Q: Which surface of the flagellar secretion chaperone FliS does this nanobody cover?

The target sequence is: MAHASIKKYGQVRASSISEMTPYEQINLIFSNIIGRLAATKGFIERKEIEKKGENISACILLFGALQDALNFDIEQGSEISDNLLALYDYCQRTLTKANLNNDTAAIMEVSSIVKEIKEGWDNIPASERSPAV

The starting nanobody is: QLQLVESGGGLVQAGGSMRLSCAASGFTDIRAMGWHRQAPGKQRELVAKINAVLINYDDSVKGRFTISRDNTKNTVYLQMNSLKVEDTAVYYCAALYSYNGKYSLYWGQGTQVTVSS

Backbone model:
């Protein structure tokens, strides 16, 4: 499941996402995570364990990819990057525990964190955006 | 032993094309790969990077350069079209890898790309 999702994601990026700015690519990822977490809350409430696990795993992979992108660009805001890396790591650890415990409050905590990051991201003026993100 | 083996590079006329490749070996978990370049008297700058979810290019090369990765071989390619004199630089392959929960960026030795007018 995770392997197939990674392949599909890579194919989409090679053919269509390459035309998007780094800002737009990151915003799409945040929106995807938020949507999956909302769905996960419902899957937990309806006891759809397989769908819950699939969506949590996808979010963990997406956070990992965000961390990888930050770590590749060593020339950008190292202090800000360290804070984001730690926050993404916290989200991953929290989702792992939430998956084990079916903890919808923890799911929504991660959703709130991503929404706050996305809100700050949406408000950055184009002239101030980092090209590395 | 960790290795990045770069190939390609050399002299090319403006408007021409060139393809760089970089094969990684000895890595247990490669998270991202890509290219930086350093022109004489300038700082090393990102050219292009690729991971499972993102492909990013420096604005100066977007539309002219294409990065791709063969996941089965841990090899990254940079197709450079419509080359300009200002693209002259040493191009460094880089791989982001994880070891003991720590992320480190490993660099190749670099390959010279010279674009003549």
């Amino acid at each position: 499941m995770a392997h197939a999702s990674i392949k599909k994601y890579g194919q989409v990026r090679a053919s269509s996402i390459s035309e998007m700015t780094p800002y737009e690519q990151i915003n799409l990822i945040f929106s995807n995570i938020i949507g999956r977490l909302a769905a996960t809350k419902g899957f937990i409430e309806r006891k759809e364990i397989e769908k819950k696990g699939e969506n949590i795993s996808a979010c963990i992979l997406l956070f990992g990819a965000l961390q990888d992108a930050l770590n590749f660009d060593i020339e950008q805001g190292s202090e800000i990057s360290d804070n984001l890396l730690a926050l993404y790591d916290y989200c991953q650890r929290t989702l792992t525990k939430a998956n084990l415990n079916n903890d919808t409050a923890a799911i929504m905590e991660v959703s709130s964190i991503v929404k706050e990051i996305k809100e700050g991201w949406d408000n950055i003026p184009a002239s101030e955006r980092s090209p590395a993100v | 032993q960790l290795q990045l083996v770069e190939s390609g590079g050399g002299l090319v006329q403006a408007g021409g094309s060139m393809r760089l490749s970089c094969a990684a070996s000895g890595f247990t978990d490669i998270r991202a790969m890509g290219w930086h370049r350093q022109a004489p008297g300038k700082q090393r700058e990102l050219v292009a990077k690729i991971n499972a979810v993102l492909i990013n290019y420096d604005d100066s090369v977007k539309g002219r350069f294409t990065i791709s990765r063969d996941n089965t071989k841990n090899t990254v390619y940079l197709q450079m079209n419509s080359l300009k004199v200002e693209d002259t630089a040493v191009y460094y392959c880089a791989a982001l890898y994880s070891y003991n929960g720590k992320y480190s960026l490993y660099w190749g030795q670099g390959t010279q790309v010279t674009v003549s007018s």

A: It covers a mostly helical surface. The binder's CDR2 loop lies against target Pro22, Gln25, Ile29, Leu62 and Ala65, while CDR1, CDR3 and part of the framework gather around target Asp68, Asn71 and Phe72. Numbering is sequential along each chain, and residues belong to the binder unless marked as the target's. Every structure, gain, loss and neutral result here is computed rather than measured.

Q: What happens in the first round, with glycine 34 to histidine and alanine 94 to valine?

A: The pair is predicted to be deleterious. Gly34 in CDR1 grazes target Phe72, and Ala94 in CDR3 rests against it. Larger side chains may crowd that ring, but the variant has no reliable pose to confirm this. The starting design remains the running best.

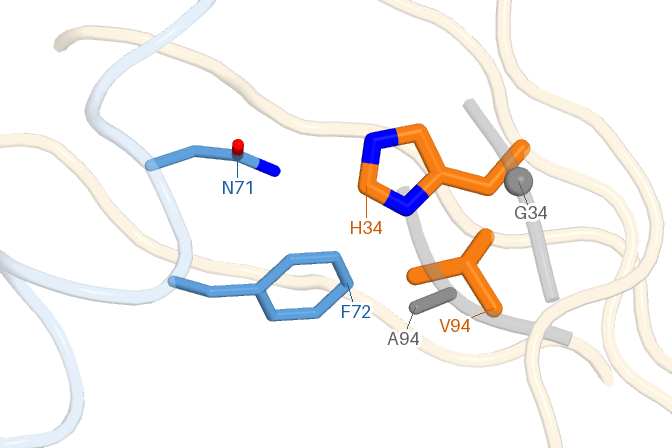
Glycine 34 to histidine and alanine 94 to valine, with old side chains gray, new ones orange, and target Asn71 and Phe72 blue. Throughout, dashed lines are the polar contacts of just the one model drawn; some don't hold up in repeat predictions, and the text doesn't count them.

Q: What about asparagine 51 to tyrosine, valine 53 to lysine and tyrosine 103 to alanine?

A: A weaker binder is expected, so none is kept. In CDR2, Asn51 hydrogen-bonds to the backbone of target Ala65, and Val53 nestles among target Ile29, Leu62 and Ala65. Tyr103 in CDR3 meets target Asn71. Lysine probably suits the nonpolar patch poorly, though the variant cannot be placed with confidence.

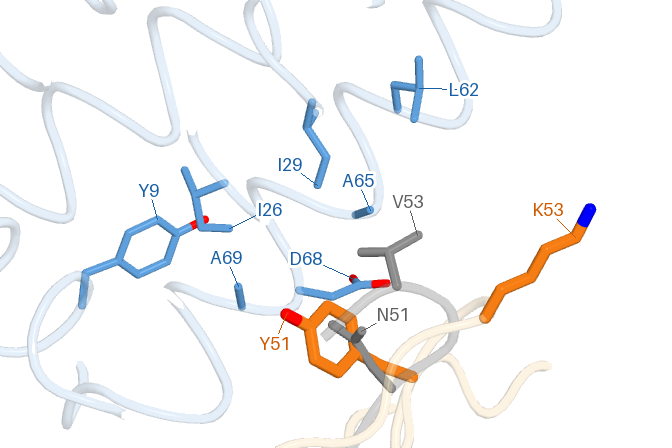
Asparagine 51 to tyrosine and valine 53 to lysine, near target Ile29, Leu62 and Ala65.

Q: And alanine 32 to valine alone?

A: This is predicted to be beneficial and becomes the running best. Ala32 in CDR1 only brushes target Phe72, whereas valine packs against both target Asp68 and Phe72, plausibly filling a small gap. Leu96 also gains target Phe72 and Glu75, and Tyr57 reaches target Ser18, although Leu46 loses target Phe72.

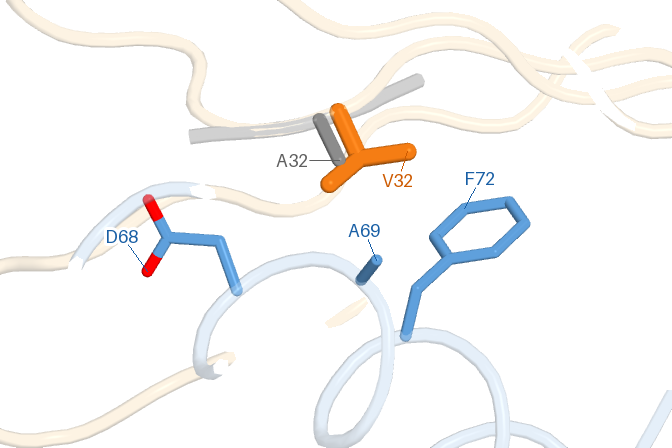
Alanine 32 to valine, beside target Asp68, Ala69 and Phe72.

Q: How does glycine 34 to serine fare?

A: It is predicted to be strongly deleterious in this design and is dropped. Glycine makes only glancing contact with target Phe72, and the serine variant yields no dependable pose, so contacts cannot explain the size of the loss.

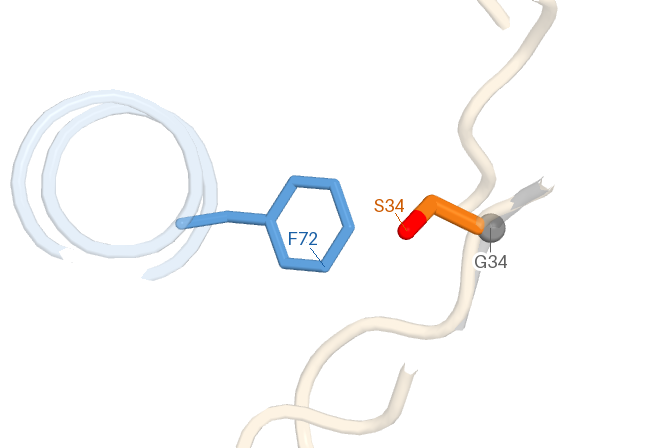
Glycine 34 to serine, overlaid on the earlier pose beside target Phe72.

Q: What comes of asparagine 56 to glutamate, tyrosine 97 to glutamate and tyrosine 103 to serine?

A: This variant is expected to be a weaker binder and is set aside. In the running best, Tyr103 hydrogen-bonds to target Asp68 and lies along target Asn71 and Glu75; the short serine hardly reaches that surface. Glu56 in CDR2 loosens the contact with target Pro22, while position 97 in CDR3 has no stable contact either way. The pose shifts, trading some Leu96 and Tyr57 contacts for framework ones. Lost aromatic packing may contribute.

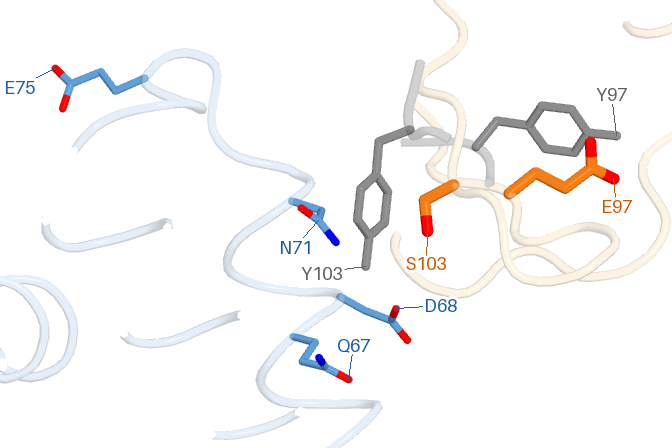
Tyrosine 103 to serine and tyrosine 97 to glutamate, with target Asp68, Asn71 and Glu75.

Q: Suppose CDR2 takes asparagine 51 to aspartate, valine 53 to alanine and asparagine 56 to glutamate?

A: A much weaker binder is expected, and the running best stands. The original residues supply the backbone hydrogen bond to target Ala65 and packing on target Ile29, Leu62 and Pro22. No trustworthy pose emerges, but adding two negative charges while trimming a hydrophobic side chain seems a poor match for this largely nonpolar surface.

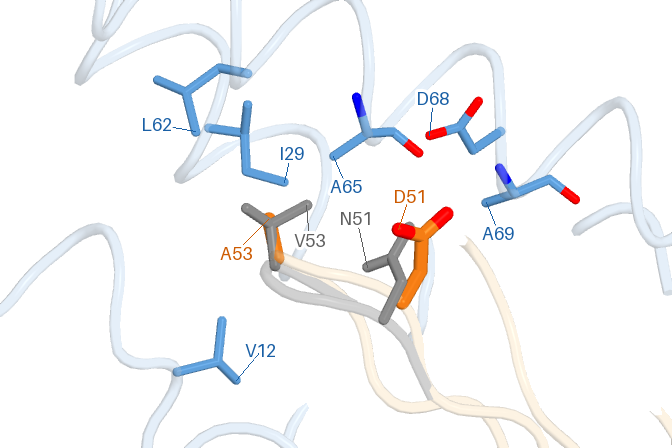
Valine 53 to alanine and asparagine 51 to aspartate, overlaid on the earlier pose near target Ile29, Leu62 and Ala65.

Q: What about arginine 31 to histidine, glycine 34 to methionine and leucine 105 to asparagine?

A: Together they are predicted to be strongly deleterious and are discarded. Arg31 in CDR1 forms a salt bridge with target Asp68, Gly34 skims target Phe72, and Leu105 in CDR3 covers target Phe72, Glu75 and Gln76. Mostly uncharged histidine and polar asparagine probably cannot fill those roles, though the new arrangement is uncertain.

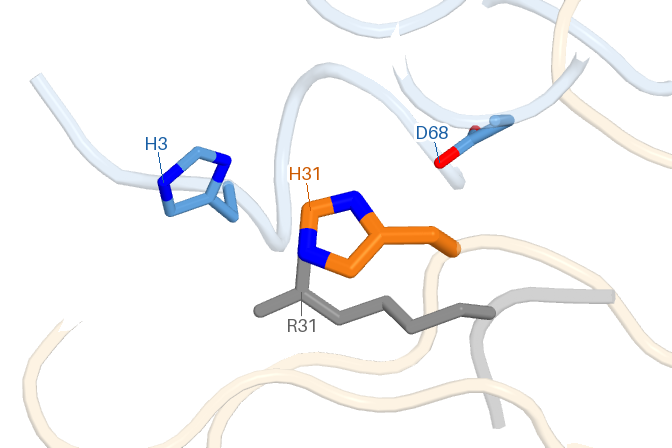
Arginine 31 to histidine, with target His3 and Asp68.

Q: And glycine 34 to alanine with tyrosine 57 to arginine?

A: The expectation is a far weaker binder, so neither carries forward. The nanobody docks differently, with Ala34 against target Leu61 instead of near target Phe72. In CDR2, Tyr57's contact with target Ser18 gives way to an arginine with no lasting partner. Either mutation could drive the rearrangement.

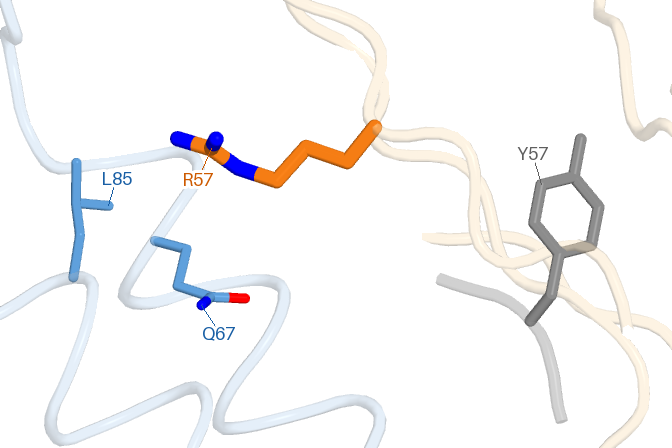
Tyrosine 57 to arginine, with the old binder overlaid on the new pose near target Gln67 and Leu85.

Q: How about threonine 28 to valine, glycine 34 to serine and alanine 52 to valine?

A: This combination is predicted to be beneficial, and all three join the running best. Val52 in CDR2 reaches target Leu61, a hydrophobic contact that alanine lacks, and Ser34 now sits against target Phe72. Position 28 in CDR1 still has no steady contact. Leu46 replaces His36 against target Phe72, while Val53 loses target Ala65 and Tyr57 loses target Ser18. Since Ser34 alone is strongly unfavorable, its effect apparently depends on the accompanying mutations, perhaps because Val52 helps settle the pose.

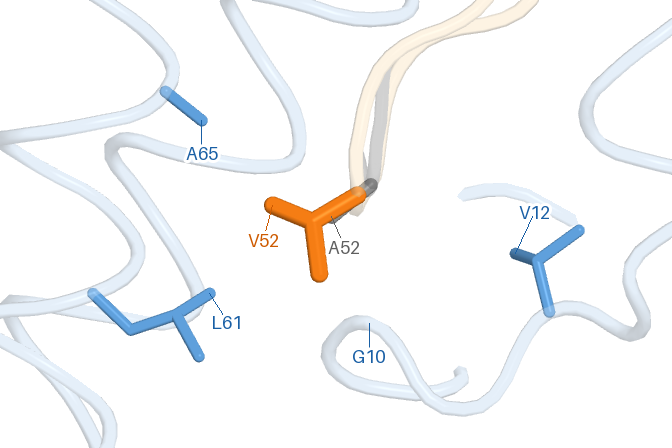
Alanine 52 to valine, near target Val12, Leu61 and Ala65.

Q: What does tyrosine 99 to leucine do?

A: It is predicted to be about neutral. Neither side chain at this CDR3 position engages the target consistently, which fits the lack of change. The running best keeps tyrosine.

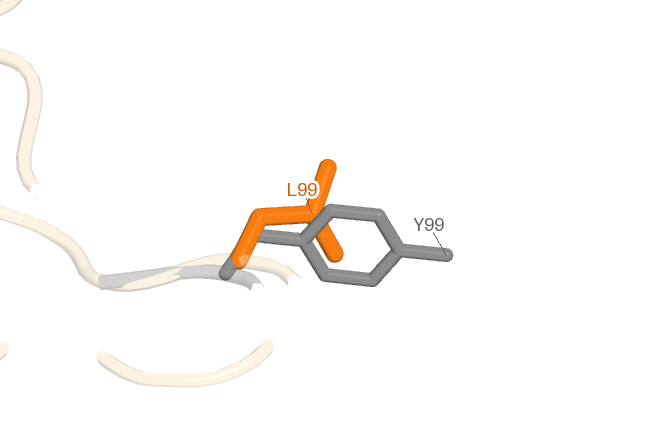
Tyrosine 99 to leucine, with no target residue close enough to draw.

Q: And valine 32 to alanine with serine 98 to arginine?

A: A stronger binder is expected, and it becomes the running best. Restoring Ala32 gives up valine's packing on target Asp68 and most of its contact with target Phe72. Arg98 in CDR3, like serine, has no regular partner, though Leu105 gains target Gln76. These contacts do not readily explain the gain. Longer-range attraction between arginine and this acidic stretch of the target is one possibility.

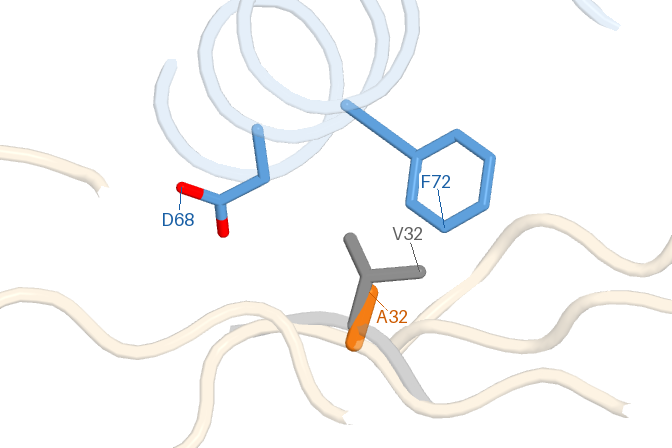
Valine 32 to alanine, beside target Asp68 and Phe72.

Q: What follows from arginine 31 to lysine and valine 52 to isoleucine?

A: The prediction is deleterious, so both are left behind. Lys31 still touches target Asp68 but loses the salt bridge, suggesting that arginine's reach and geometry matter beyond its charge. Ile52 keeps the contact with target Leu61, while Ile55 loses one with target Ser18. The two mutations' effects cannot be separated.

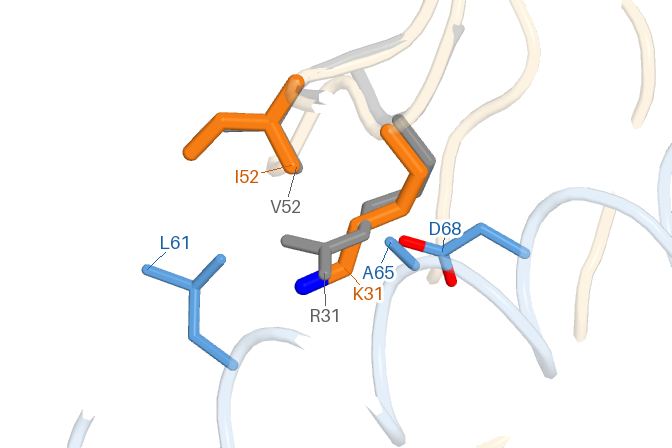
Valine 52 to isoleucine and arginine 31 to lysine, with target Leu61, Ala65 and Asp68.

Q: How does a round with lysine 49 to leucine and leucine 96 to methionine turn out?

A: It is expected to give a much weaker binder, and the running best holds. Lys49 in CDR2 lies against target Phe72 and forms a salt bridge with target Asp73, which leucine cannot do. Leu96 in CDR3 spans target Asp68, Asn71, Phe72 and Glu75. Both replacements end up on target Leu61 in a different pose, suggesting that at least one original residue helps orient the nanobody.

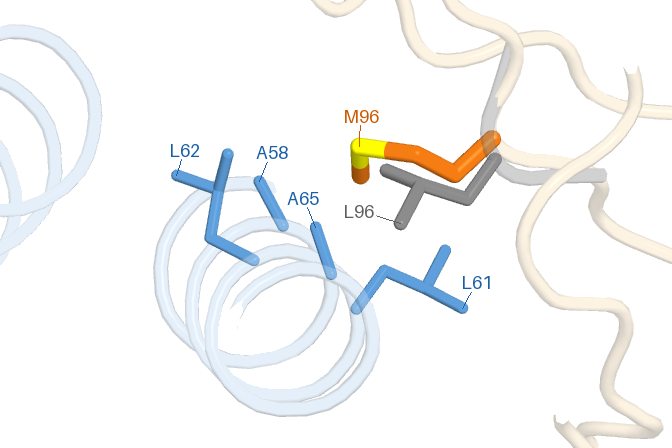
Leucine 96 to methionine, with the old binder overlaid on the new pose near target Leu61 and Leu62.

Q: What about serine 34 to glycine, asparagine 56 to glutamate and tyrosine 99 to leucine?

A: These are predicted to be strongly deleterious and are not adopted. Glycine gives up most of serine's contact with target Phe72, although Ala32 and His36 meet that ring as the pose shifts. Glu56 still rests on target Pro22 but comes close to target Asp73, where like charges probably repel. Leu99 has no steady contact and is neutral alone, so the other two are likelier causes.

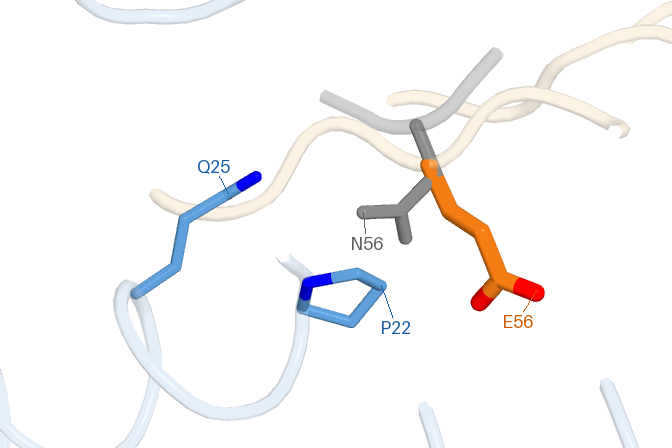
Asparagine 56 to glutamate, beside target Pro22 and Gln25.

Q: And valine 53 to tyrosine with tyrosine 103 to tryptophan?

A: A far weaker binder is expected, leaving the running best unchanged. Val53 touches target Leu62, while tyrosine also reaches target Arg13, Leu61 and Ala65. Trp103 retains the hydrogen bond to target Asp68 and contact with target Asn71, but no longer packs on the aspartate. Meanwhile Val52 loses target Leu61 and Leu105 loses target Gln76. The bulkier rings may disrupt their neighbors' fit.

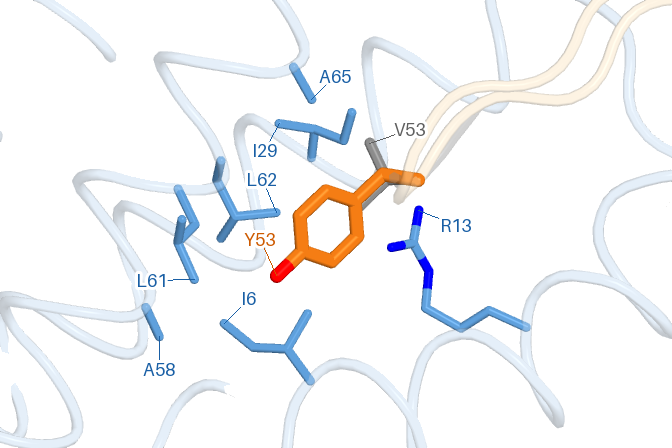
Valine 53 to tyrosine, with the old binder overlaid on the new pose near target Arg13, Leu61, Leu62 and Ala65.

Q: What happens with valine 52 to serine, leucine 54 to isoleucine and tyrosine 103 to aspartate?

A: The trio is predicted to be strongly deleterious and is not kept. Ser52 loses the hydrophobic contact with target Leu61, and Ile54 in CDR2 holds target Ile29 but lets go of target Gln25. Asp103 hydrogen-bonds to target Asn71, yet puts a negative charge beside target Asp68. Lost packing and repulsion plausibly outweigh a new salt bridge between Arg98 and target Asp68.

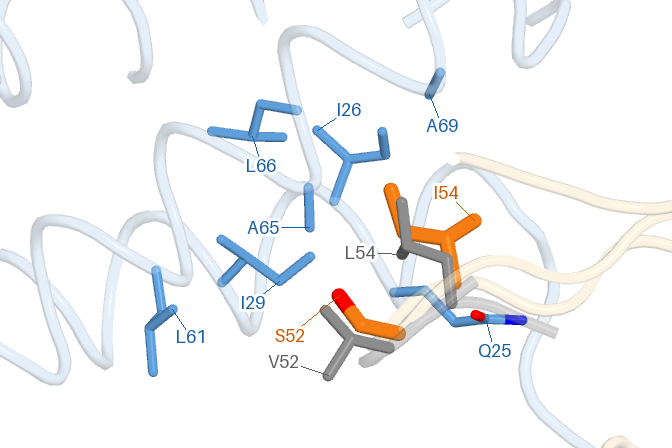
Leucine 54 to isoleucine and valine 52 to serine, with target Gln25, Ile29, Leu61 and Ala65.

Q: Which design is best overall?

A: It is the one carrying threonine 28 to valine, glycine 34 to serine, alanine 52 to valine and serine 98 to arginine. It is expected to be a much stronger binder than the start, and its interface is confidently predicted.

Its sequence is: QLQLVESGGGLVQAGGSMRLSCAASGFVDIRAMSWHRQAPGKQRELVAKINVVLINYDDSVKGRFTISRDNTKNTVYLQMNSLKVEDTAVYYCAALYRYNGKYSLYWGQGTQVTVSS

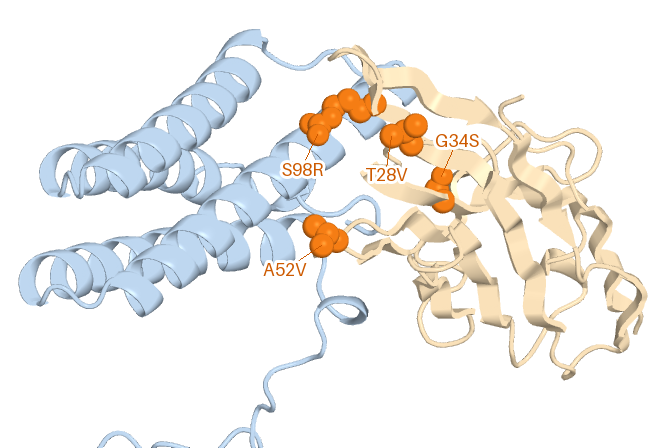
The final complex, with the target pale blue, the binder pale orange and side chains that differ from the start as orange spheres.

Q: So what does this target want from a binder?

A: The predictions favor close packing around target Phe72, supplied by small Ser34, hydrophobic Leu46, Leu96 and Leu105, and the long chain of Lys49. They also favor partners for the nearby acids: Arg31 and the hydrogen-bonding aromatic Tyr103 for target Asp68, and Lys49 for target Asp73.

In CDR2, they favor modest aliphatic side chains, with Val52 on target Leu61, Val53 on target Leu62 and Leu54 on target Gln25 and Ile29. Uncharged Asn51 and Asn56 flank these, meeting the backbone of target Ala65 and the ring of target Pro22.

They disfavor designs with acidic residues at 51, 56 or 103, bulky ones at 34 or 53, or without the salt bridges from 31 and 49. Most of these preferences are inferred from combined mutations, and Ser34 shows that the same side chain can be disfavored in one design and belong to an improvement in another.